The target is a bacterial phosphoesterase.

Target sequence: MHILVVSDSHGNTSNLKEAMLRHPEITRVLHCGDGEADIVALSAAYPSVRFDAVRGNCDLGALFPLRRLLRIAGRRIFMTHGHSYGTKYGVELLLERGRKDRADVVLFGHTHRRLIERQDGILLVNPGSIEGRFPARMATYVVLDLGDGVVTAEGYEL

Starting nanobody binder, numbered sequentially along the chain: QVQLQESGGGLVQAGGSLRLSCAASGTIGRIPNAGWYRQAPGKEREFVATIESDGSTNYADSVKGRFTISRDNAKNTVYLQMNSLKPEDTAVYYCAVLAITREDLDNPYLYWGQGTQVTVSS

Predicted complex (target, then binder):
Amino acid sequence: MHILVVSDSHGNTSNLKEAMLRHPEITRVLHCGDGEADIVALSAAYPSVRFDAVRGNCDLGALFPLRRLLRIAGRRIFMTHGHSYGTKYGVELLLERGRKDRADVVLFGHTHRRLIERQDGILLVNPGSIEGRFPARMATYVVLDLGDGVVTAEGYEL
Amino acid sequence: QVQLQESGGGLVQAGGSLRLSCAASGTIGRIPNAGWYRQAPGKEREFVATIESDGSTNYADSVKGRFTISRDNAKNTVYLQMNSLKPEDTAVYYCAVLAITREDLDNPYLYWGQGTQVTVSS
Repeated sequence: MHILVVSDSHGNTSNLKEAMLRHPEITRVLHCGDGEADIVALSAAYPSVRFDAVRGNCDLGALFPLRRLLRIAGRRIFMTHGHSYGTKYGVELLLERGRKDRADVVLFGHTHRRLIERQDGILLVNPGSIEGRFPARMATYVVLDLGDGVVTAEGYEL
Repeated sequence: QVQLQESGGGLVQAGGSLRLSCAASGTIGRIPNAGWYRQAPGKEREFVATIESDGSTNYADSVKGRFTISRDNAKNTVYLQMNSLKPEDTAVYYCAVLAITREDLDNPYLYWGQGTQVTVSS
């Protein structure tokens, strides 16, 4: 099972749509925050795609929660935007939360910097910004592979 | 499975009031978060108001002080009281809920209603 992971779209609905079109077999999108308006637009336009999102620091509404623990294909996926976890200073608070929740995957955003690394059996992923503005010079996203083996992630650029 | 039915839209003169209702039905366990969004012709769907399970609310600046979101958890119903309506409020109003169903207590899902038309004449 493959999942599209994006973050920080900041009104660039077109880039998020392009990432979806490049992976037409993927019917589940996880958005790590700062894109409520983009998810509202795309969920209305693509009812066959499931969108799961969290609230970022720039989001105006509170439709999405600040954090989520999802269970997908037998995996525990903790997702948050990261602004409440001091992610501009490091990832230790996120990893501490992931260990507490026994997460297989921890997803975050906020920094606009793509990150894929494994620590303590946790796959830690920031997809970067799908908007593509400074400091991230290119729009980026991630695809998770929740197959029968170890969960993996692959980075992509638009 | 969750279905949302909006009601209470219609035609009203500027300065008037309407009350929208959104009744959720199906296998609902609970609704942590809900909101109202609106879409005018040729525009994208935009945020109007949200309410969380603890009663916390957020409003778009354009409606703050005029609109009030509320909820009745026993009826799984969300309301939008719209006062001092302006022609700029003319749109299809959509209810959105983030709902936890009895079949999947771990994964809340985003559900949309079909929309109700609000038309404010000058």

All structures and binding outcomes here are computational predictions, and none has been measured.

What does changing the binder's asparagine 107 to tryptophan do to affinity for the target?

Prediction: It lowers it. In the binder's CDR3 loop, Asn107 hydrogen-bonds to the backbone of target Arg71. Tryptophan gives up that bond and rests against target Arg50 and Leu70, apparently a poor trade for a well-placed polar contact. The starting design remains the parent, the best design so far, on which the next candidate is built.

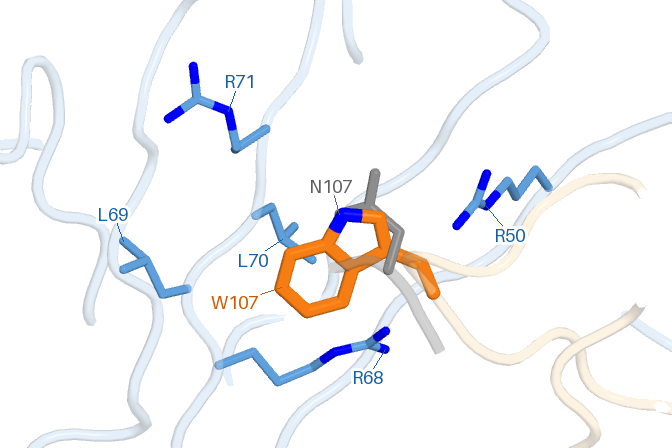
Asparagine 107 to tryptophan, with the old side chain in gray, the new one in orange, and target Arg50 and Arg68 through Arg71 in blue. Only one of the repeated predictions is pictured each time, with dashes for its possible hydrogen bonds; a bond that most other predictions lack is treated as absent in the text.

Does changing glycine 35 to methionine hurt the nanobody's binding?

Prediction: Yes, badly. Gly35, in CDR1, only grazes target Leu63, and with methionine there the binder has no reliably modelled position on the target. A long side chain probably takes up space that Leu63 needs. The parent keeps glycine.

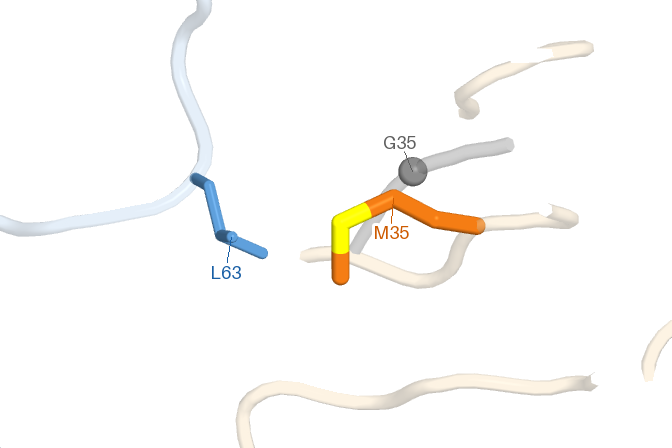
Glycine 35 to methionine, beside target Leu63.

If we change threonine 50 to tyrosine, should we expect the binder to improve?

Prediction: No, expect a steep decline. Thr50, in CDR2, hydrogen-bonds to the backbone of target Ala62 and fits against both Ala62 and Leu63. The candidate yields no dependable complex, which suggests that an aromatic ring is too large for a site so close to the target's main chain. Threonine stays.

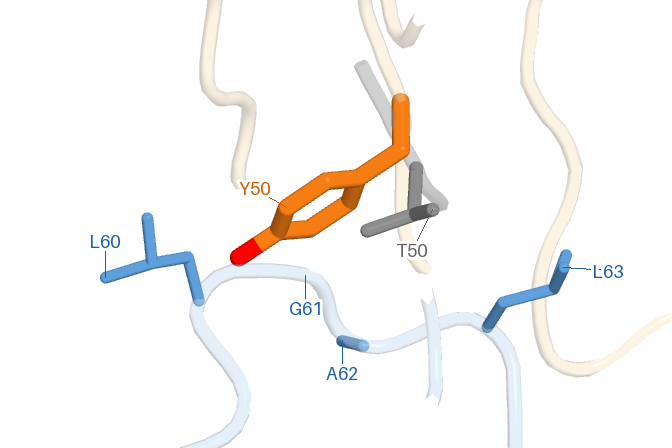
Threonine 50 to tyrosine, with the target loop from Leu60 to Leu63.

What does changing the binder's threonine 50 to aspartate do to the interaction?

Prediction: It loosens it greatly, and no trustworthy binding arrangement emerges. Aspartate is near threonine in size, so bulk cannot be the only concern here. It lacks threonine's methyl group and would bury a charge against target Ala62 and Leu63, which is likely costly. The change is dropped.

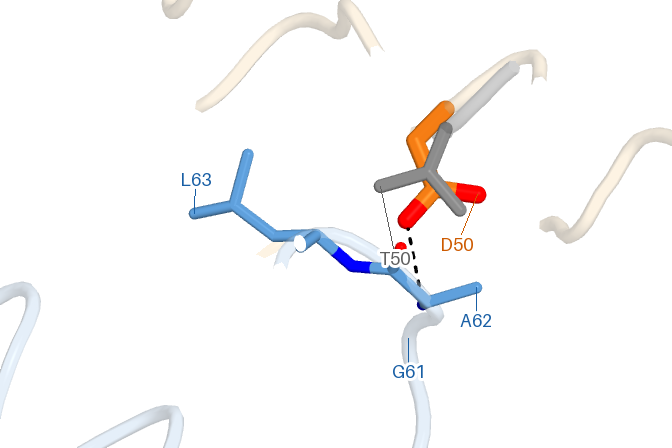
Threonine 50 to aspartate, near target Gly61, Ala62 and Leu63.

How does affinity respond to changing the binder's asparagine 33 to phenylalanine?

Prediction: It falls sharply. Asn33, in CDR1, hydrogen-bonds to the backbone of target Ala62 and Leu63 while lying against Leu63. A phenyl ring is larger and can make neither bond, which may be why the candidate cannot be placed on the target with confidence. Asparagine is retained.

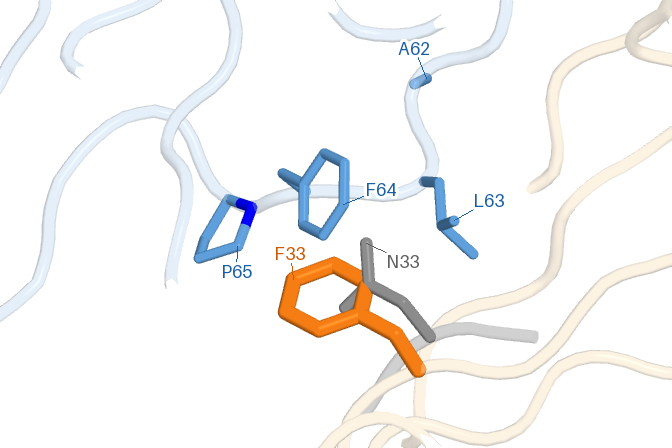
Asparagine 33 to phenylalanine, alongside target Ala62 through Pro65.

Does changing tyrosine 109 to glutamine weaken the binder's hold?

Prediction: No, it helps. Both side chains lie against target Arg50 from this CDR3 position, and with glutamine, binder Asn107 gains a contact with target Leu70. The slimmer, more flexible side chain may let the loop settle closer to the target strand. This candidate becomes the parent.

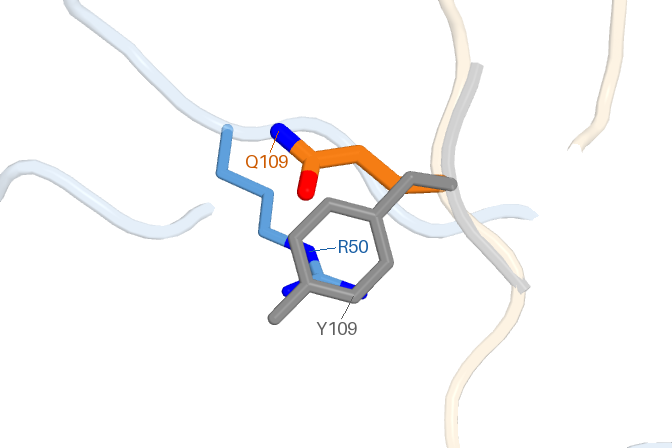
Tyrosine 109 to glutamine, next to target Arg50.

Should we expect a better binder from changing glycine 35 to serine together with aspartate 104 to histidine?

Prediction: No, expect a much worse one. In the parent, Gly35 brushes target Leu63, and Asp104, in CDR3, forms a salt bridge with target Arg50. The candidate has no reliable bound structure. Serine may crowd Leu63 and histidine removes the bridge's negative charge, but their effects cannot be separated. Neither is kept.

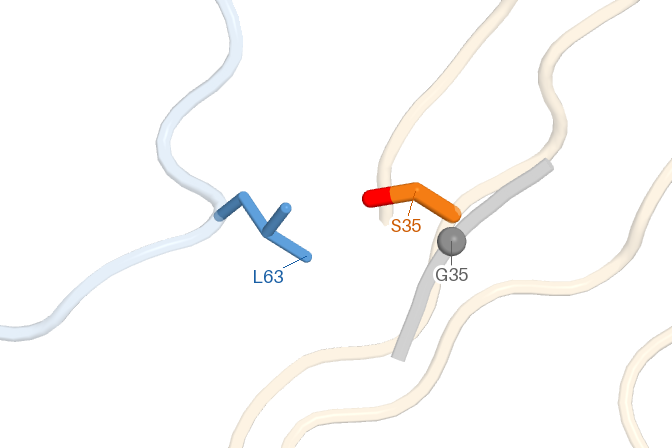
Glycine 35 to serine, beside target Leu63.

What happens to the interaction on changing the binder's glutamate 52 to asparagine?

Prediction: It loosens. Glu52, in CDR2, forms a salt bridge with target Arg55 and sits against Ala62. The shorter, neutral asparagine loses the bridge and hardly reaches Ala62, while binder Asn33 loses its bond to that alanine's backbone. Glutamate seems to supply a charge pair and steady its neighbor too, and it stays.

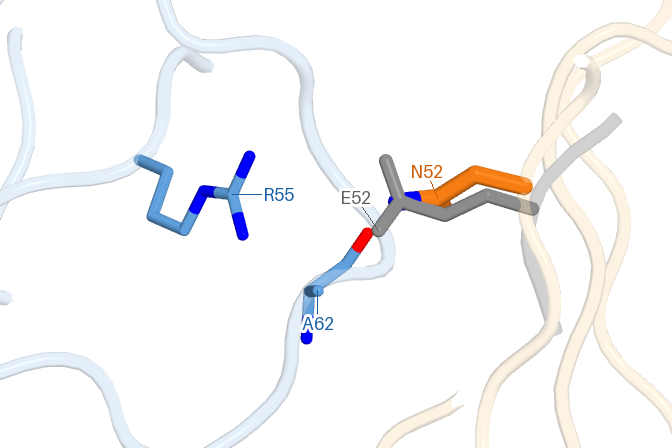
Glutamate 52 to asparagine, with target Arg55 and Ala62.

What does changing threonine 50 to tyrosine do to affinity now that the parent carries Gln109?

Prediction: It again lowers it greatly. Thr50's backbone bond and close fit at target Ala62 and Leu63 give way to a complex too uncertain to interpret. The change in CDR3 apparently makes no room for a ring in CDR2, and the parent stands.

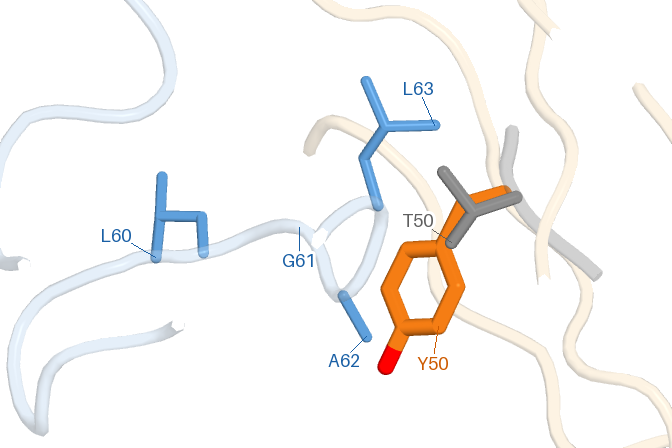
Threonine 50 to tyrosine, facing target Leu60, Gly61, Ala62 and Leu63.

Does changing leucine 110 to proline hurt the nanobody's binding?

Prediction: Yes, severely. Proline still meets target Phe64 from this CDR3 position, but binder Ala96 loses contact with target Leu63, as does binder Asn107 with target Leu70. New framework contacts, from Tyr37 to target Glu36 and Ala37 and from Glu44 to target Thr13, do not compensate. Proline restricts the backbone and may distort the loop, so leucine stays.

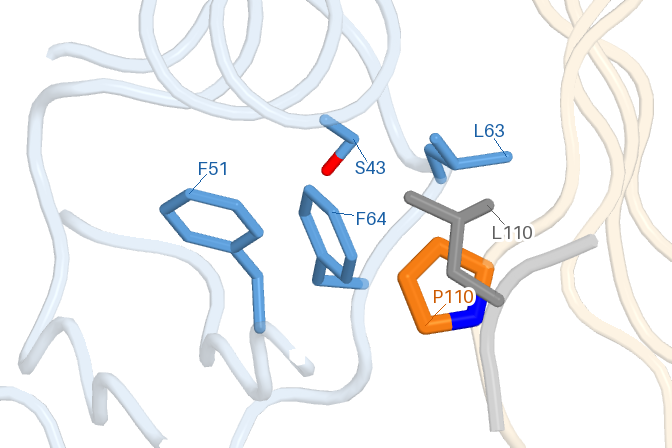
Leucine 110 to proline, among target Ser43, Phe51, Leu63 and Phe64.

If we change glycine 29 to arginine, should the binder improve?

Prediction: Yes, improvement is expected. Neither residue at this CDR1 position keeps a steady contact with the target, and the only gain is between binder Thr50 and target Gly61. The contacts do not readily explain the result, though an indirect effect on loop shape is possible. Arg29 joins the parent.

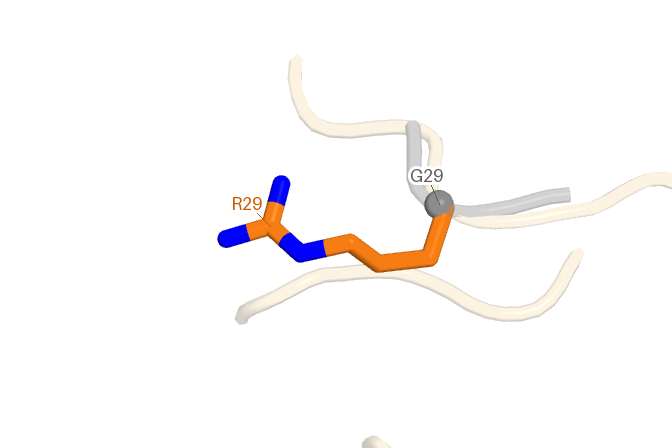
Glycine 29 to arginine, with no target residue close enough to be drawn.

What does changing the binder's proline 32 to aspartate and asparagine 58 to threonine do to the interaction?

Prediction: It tightens it. Position 32, in CDR1, has no lasting target contact before or after. In CDR2, Asn58 skims target Arg55, Leu60 and Ala62, and threonine skims only the last two. Binder Thr50 also loses its contact with target Gly61. None of this accounts for the gain, and neither change can be credited alone. Both are carried forward.

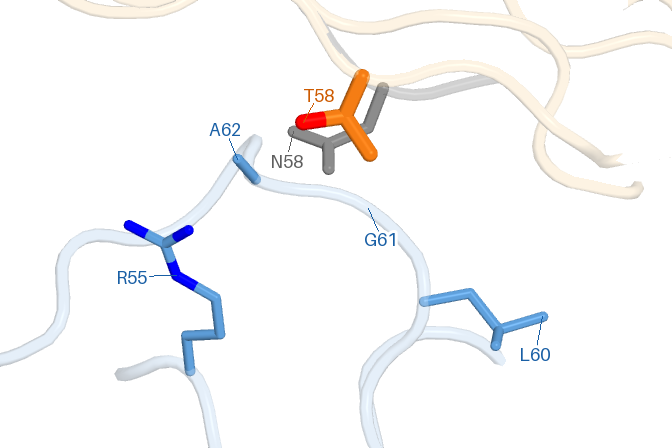
Asparagine 58 to threonine, near target Arg55, Leu60, Gly61 and Ala62.

What does changing the binder's leucine 110 to glycine do to affinity?

Prediction: It lowers it steeply. Leu110 presses against target Phe64, whereas glycine holds no steady contact. Binder Ala96 and Asp106 also come away from target Leu63 and Arg71, respectively, and other contacts rearrange. Removing the side chain probably leaves a hydrophobic gap and a floppier CDR3. The parent is unchanged.

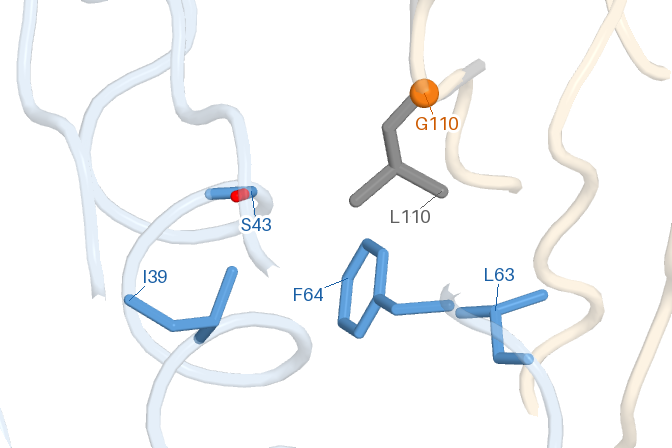
Leucine 110 to glycine, with target Ile39, Ser43, Leu63 and Phe64.

Does binding suffer on changing the binder's aspartate 32 to isoleucine and glutamine 109 to arginine?

Prediction: No, it is essentially unchanged. Position 32 still has no steady partner. Arg109 lies against target Arg50 as glutamine does, but brings two positive charges together. Meanwhile binder Leu98 gains contact with target Pro65, and the backbone of binder Pro108 hydrogen-bonds to Arg50, perhaps offsetting the repulsion. Neither change is adopted.

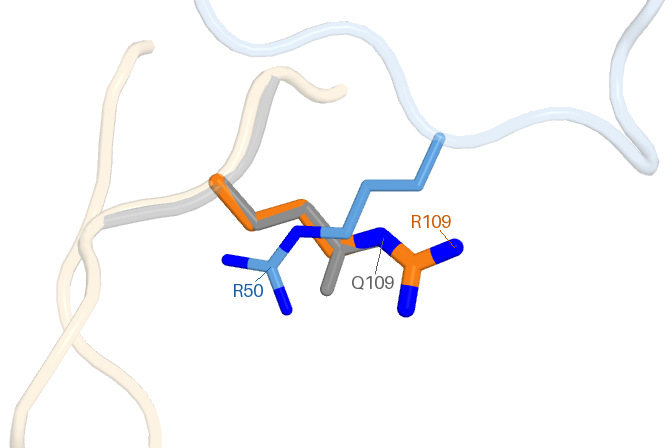
Glutamine 109 to arginine, next to target Arg50.

Would changing alanine 34 to serine improve the binder?

Prediction: No, expect no meaningful difference. Either residue at this CDR1 position makes only glancing contact with target Leu63, and the added hydroxyl finds no bonding partner on the target. The parent keeps alanine.

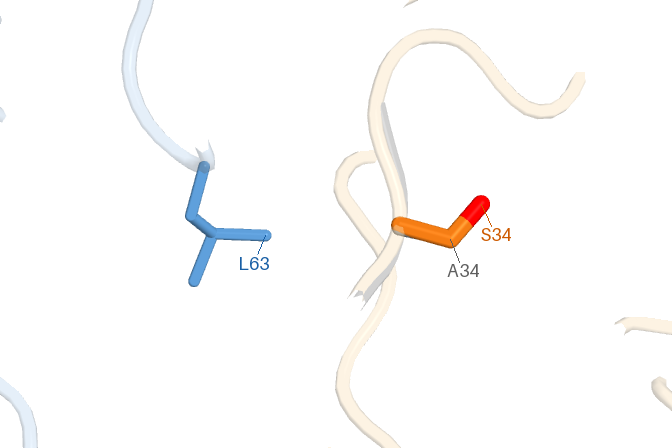
Alanine 34 to serine, beside target Leu63.

How does changing the binder's leucine 110 to threonine affect the interaction?

Prediction: It loosens it. Leucine's firm contact with target Phe64 becomes a light touch on Leu63 and Phe64. Binder Trp112 loses its hydrogen bond to target Ser43, although binder Leu98 picks up target Pro65. The shorter, more polar threonine probably fills the space only partly, which fits a milder decline than with glycine. Leucine remains.

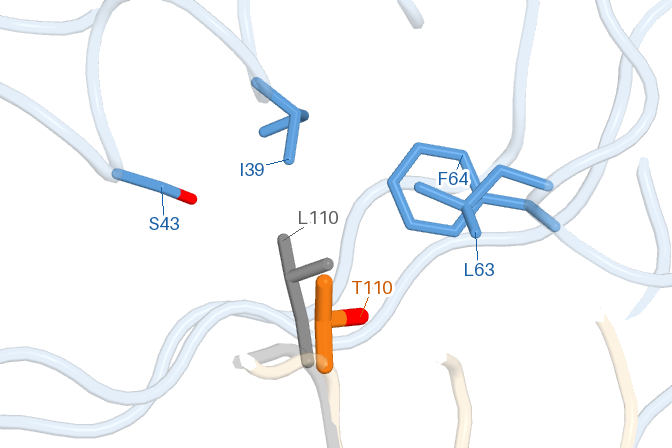
Leucine 110 to threonine, among target Ile39, Ser43, Leu63 and Phe64.

What happens to affinity on changing the binder's glutamate 52 to tryptophan and aspartate 106 to glutamine?

Prediction: It drops. Trp52 lies against target Arg55, Ala62 and Pro65 and bonds to the Ala62 backbone, but the salt bridge is gone. Binder Asn33 and Thr50 lose their own bonds to Ala62, and binder Ala96 leaves target Leu63. In CDR3, Gln106 contacts target Arg71 as aspartate does. The large ring may disturb more than it adds, though the lost charge at 106 could also matter. Both changes are dropped.

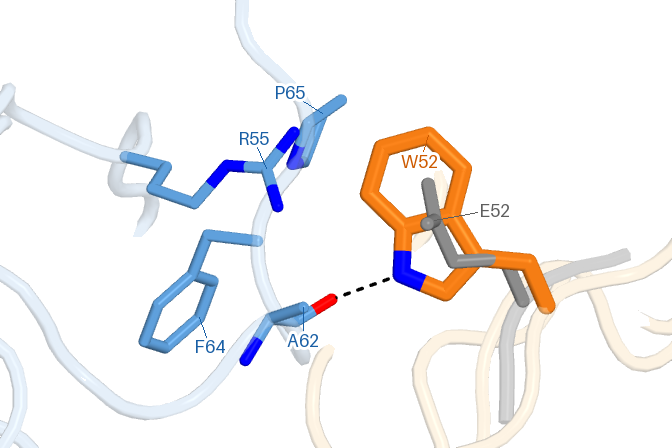
Glutamate 52 to tryptophan, with target Arg55, Ala62, Phe64 and Pro65.

Which design comes out best overall?

Prediction: The one combining glycine 29 to arginine, proline 32 to aspartate, asparagine 58 to threonine and tyrosine 109 to glutamine. It is expected to bind far better than the starting design, and its interface is modelled with confidence.

Final sequence: QVQLQESGGGLVQAGGSLRLSCAASGTIRRIDNAGWYRQAPGKEREFVATIESDGSTTYADSVKGRFTISRDNAKNTVYLQMNSLKPEDTAVYYCAVLAITREDLDNPQLYWGQGTQVTVSS

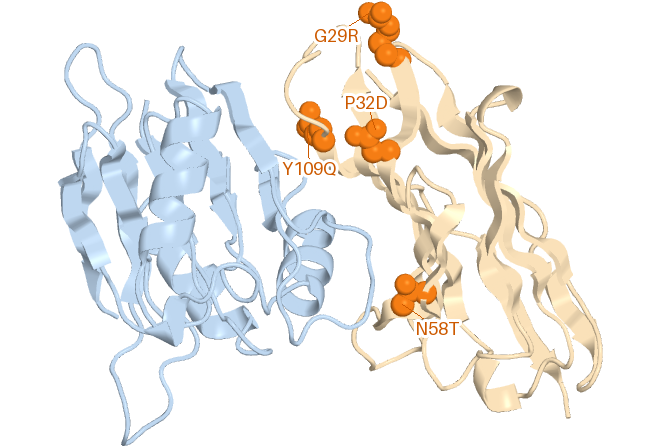
The whole final complex, with the target in pale blue, the binder in pale orange and the side chains that differ from the start as orange spheres.

What does this target want from a binder?

The predictions favor a close fit around the target loop from Leu60 to Phe64. Small, neutral, polar side chains, binder Asn33 and Thr50, bond to its backbone, while Gly35 appears to leave room for target Leu63. Hydrophobic binder residues cover the loop, with Phe47 on target Leu60 and Gly61, Ala96 on Leu63 and Leu110 on Phe64.

Around that center, they favor acidic residues facing the target's arginines: binder Glu52 opposite Arg55 and binder Asp104 opposite Arg50, although Asp104 is never changed alone. Along the target's strands, amides fare better than the aromatics compared with them at binder positions 107 and 109. Framework residues Tyr37, Arg45 and Trp112 meet the target helix bearing Glu36, Val40 and Ser43, but no candidate tests them.

The predicted gains come from the edge of the interface or beyond it. The predictions argue against bulk at binder positions 33, 35 and 50, a negative charge at 50, losing the acid at 52, and shortening Leu110 or replacing it with proline, even when the change creates new contacts.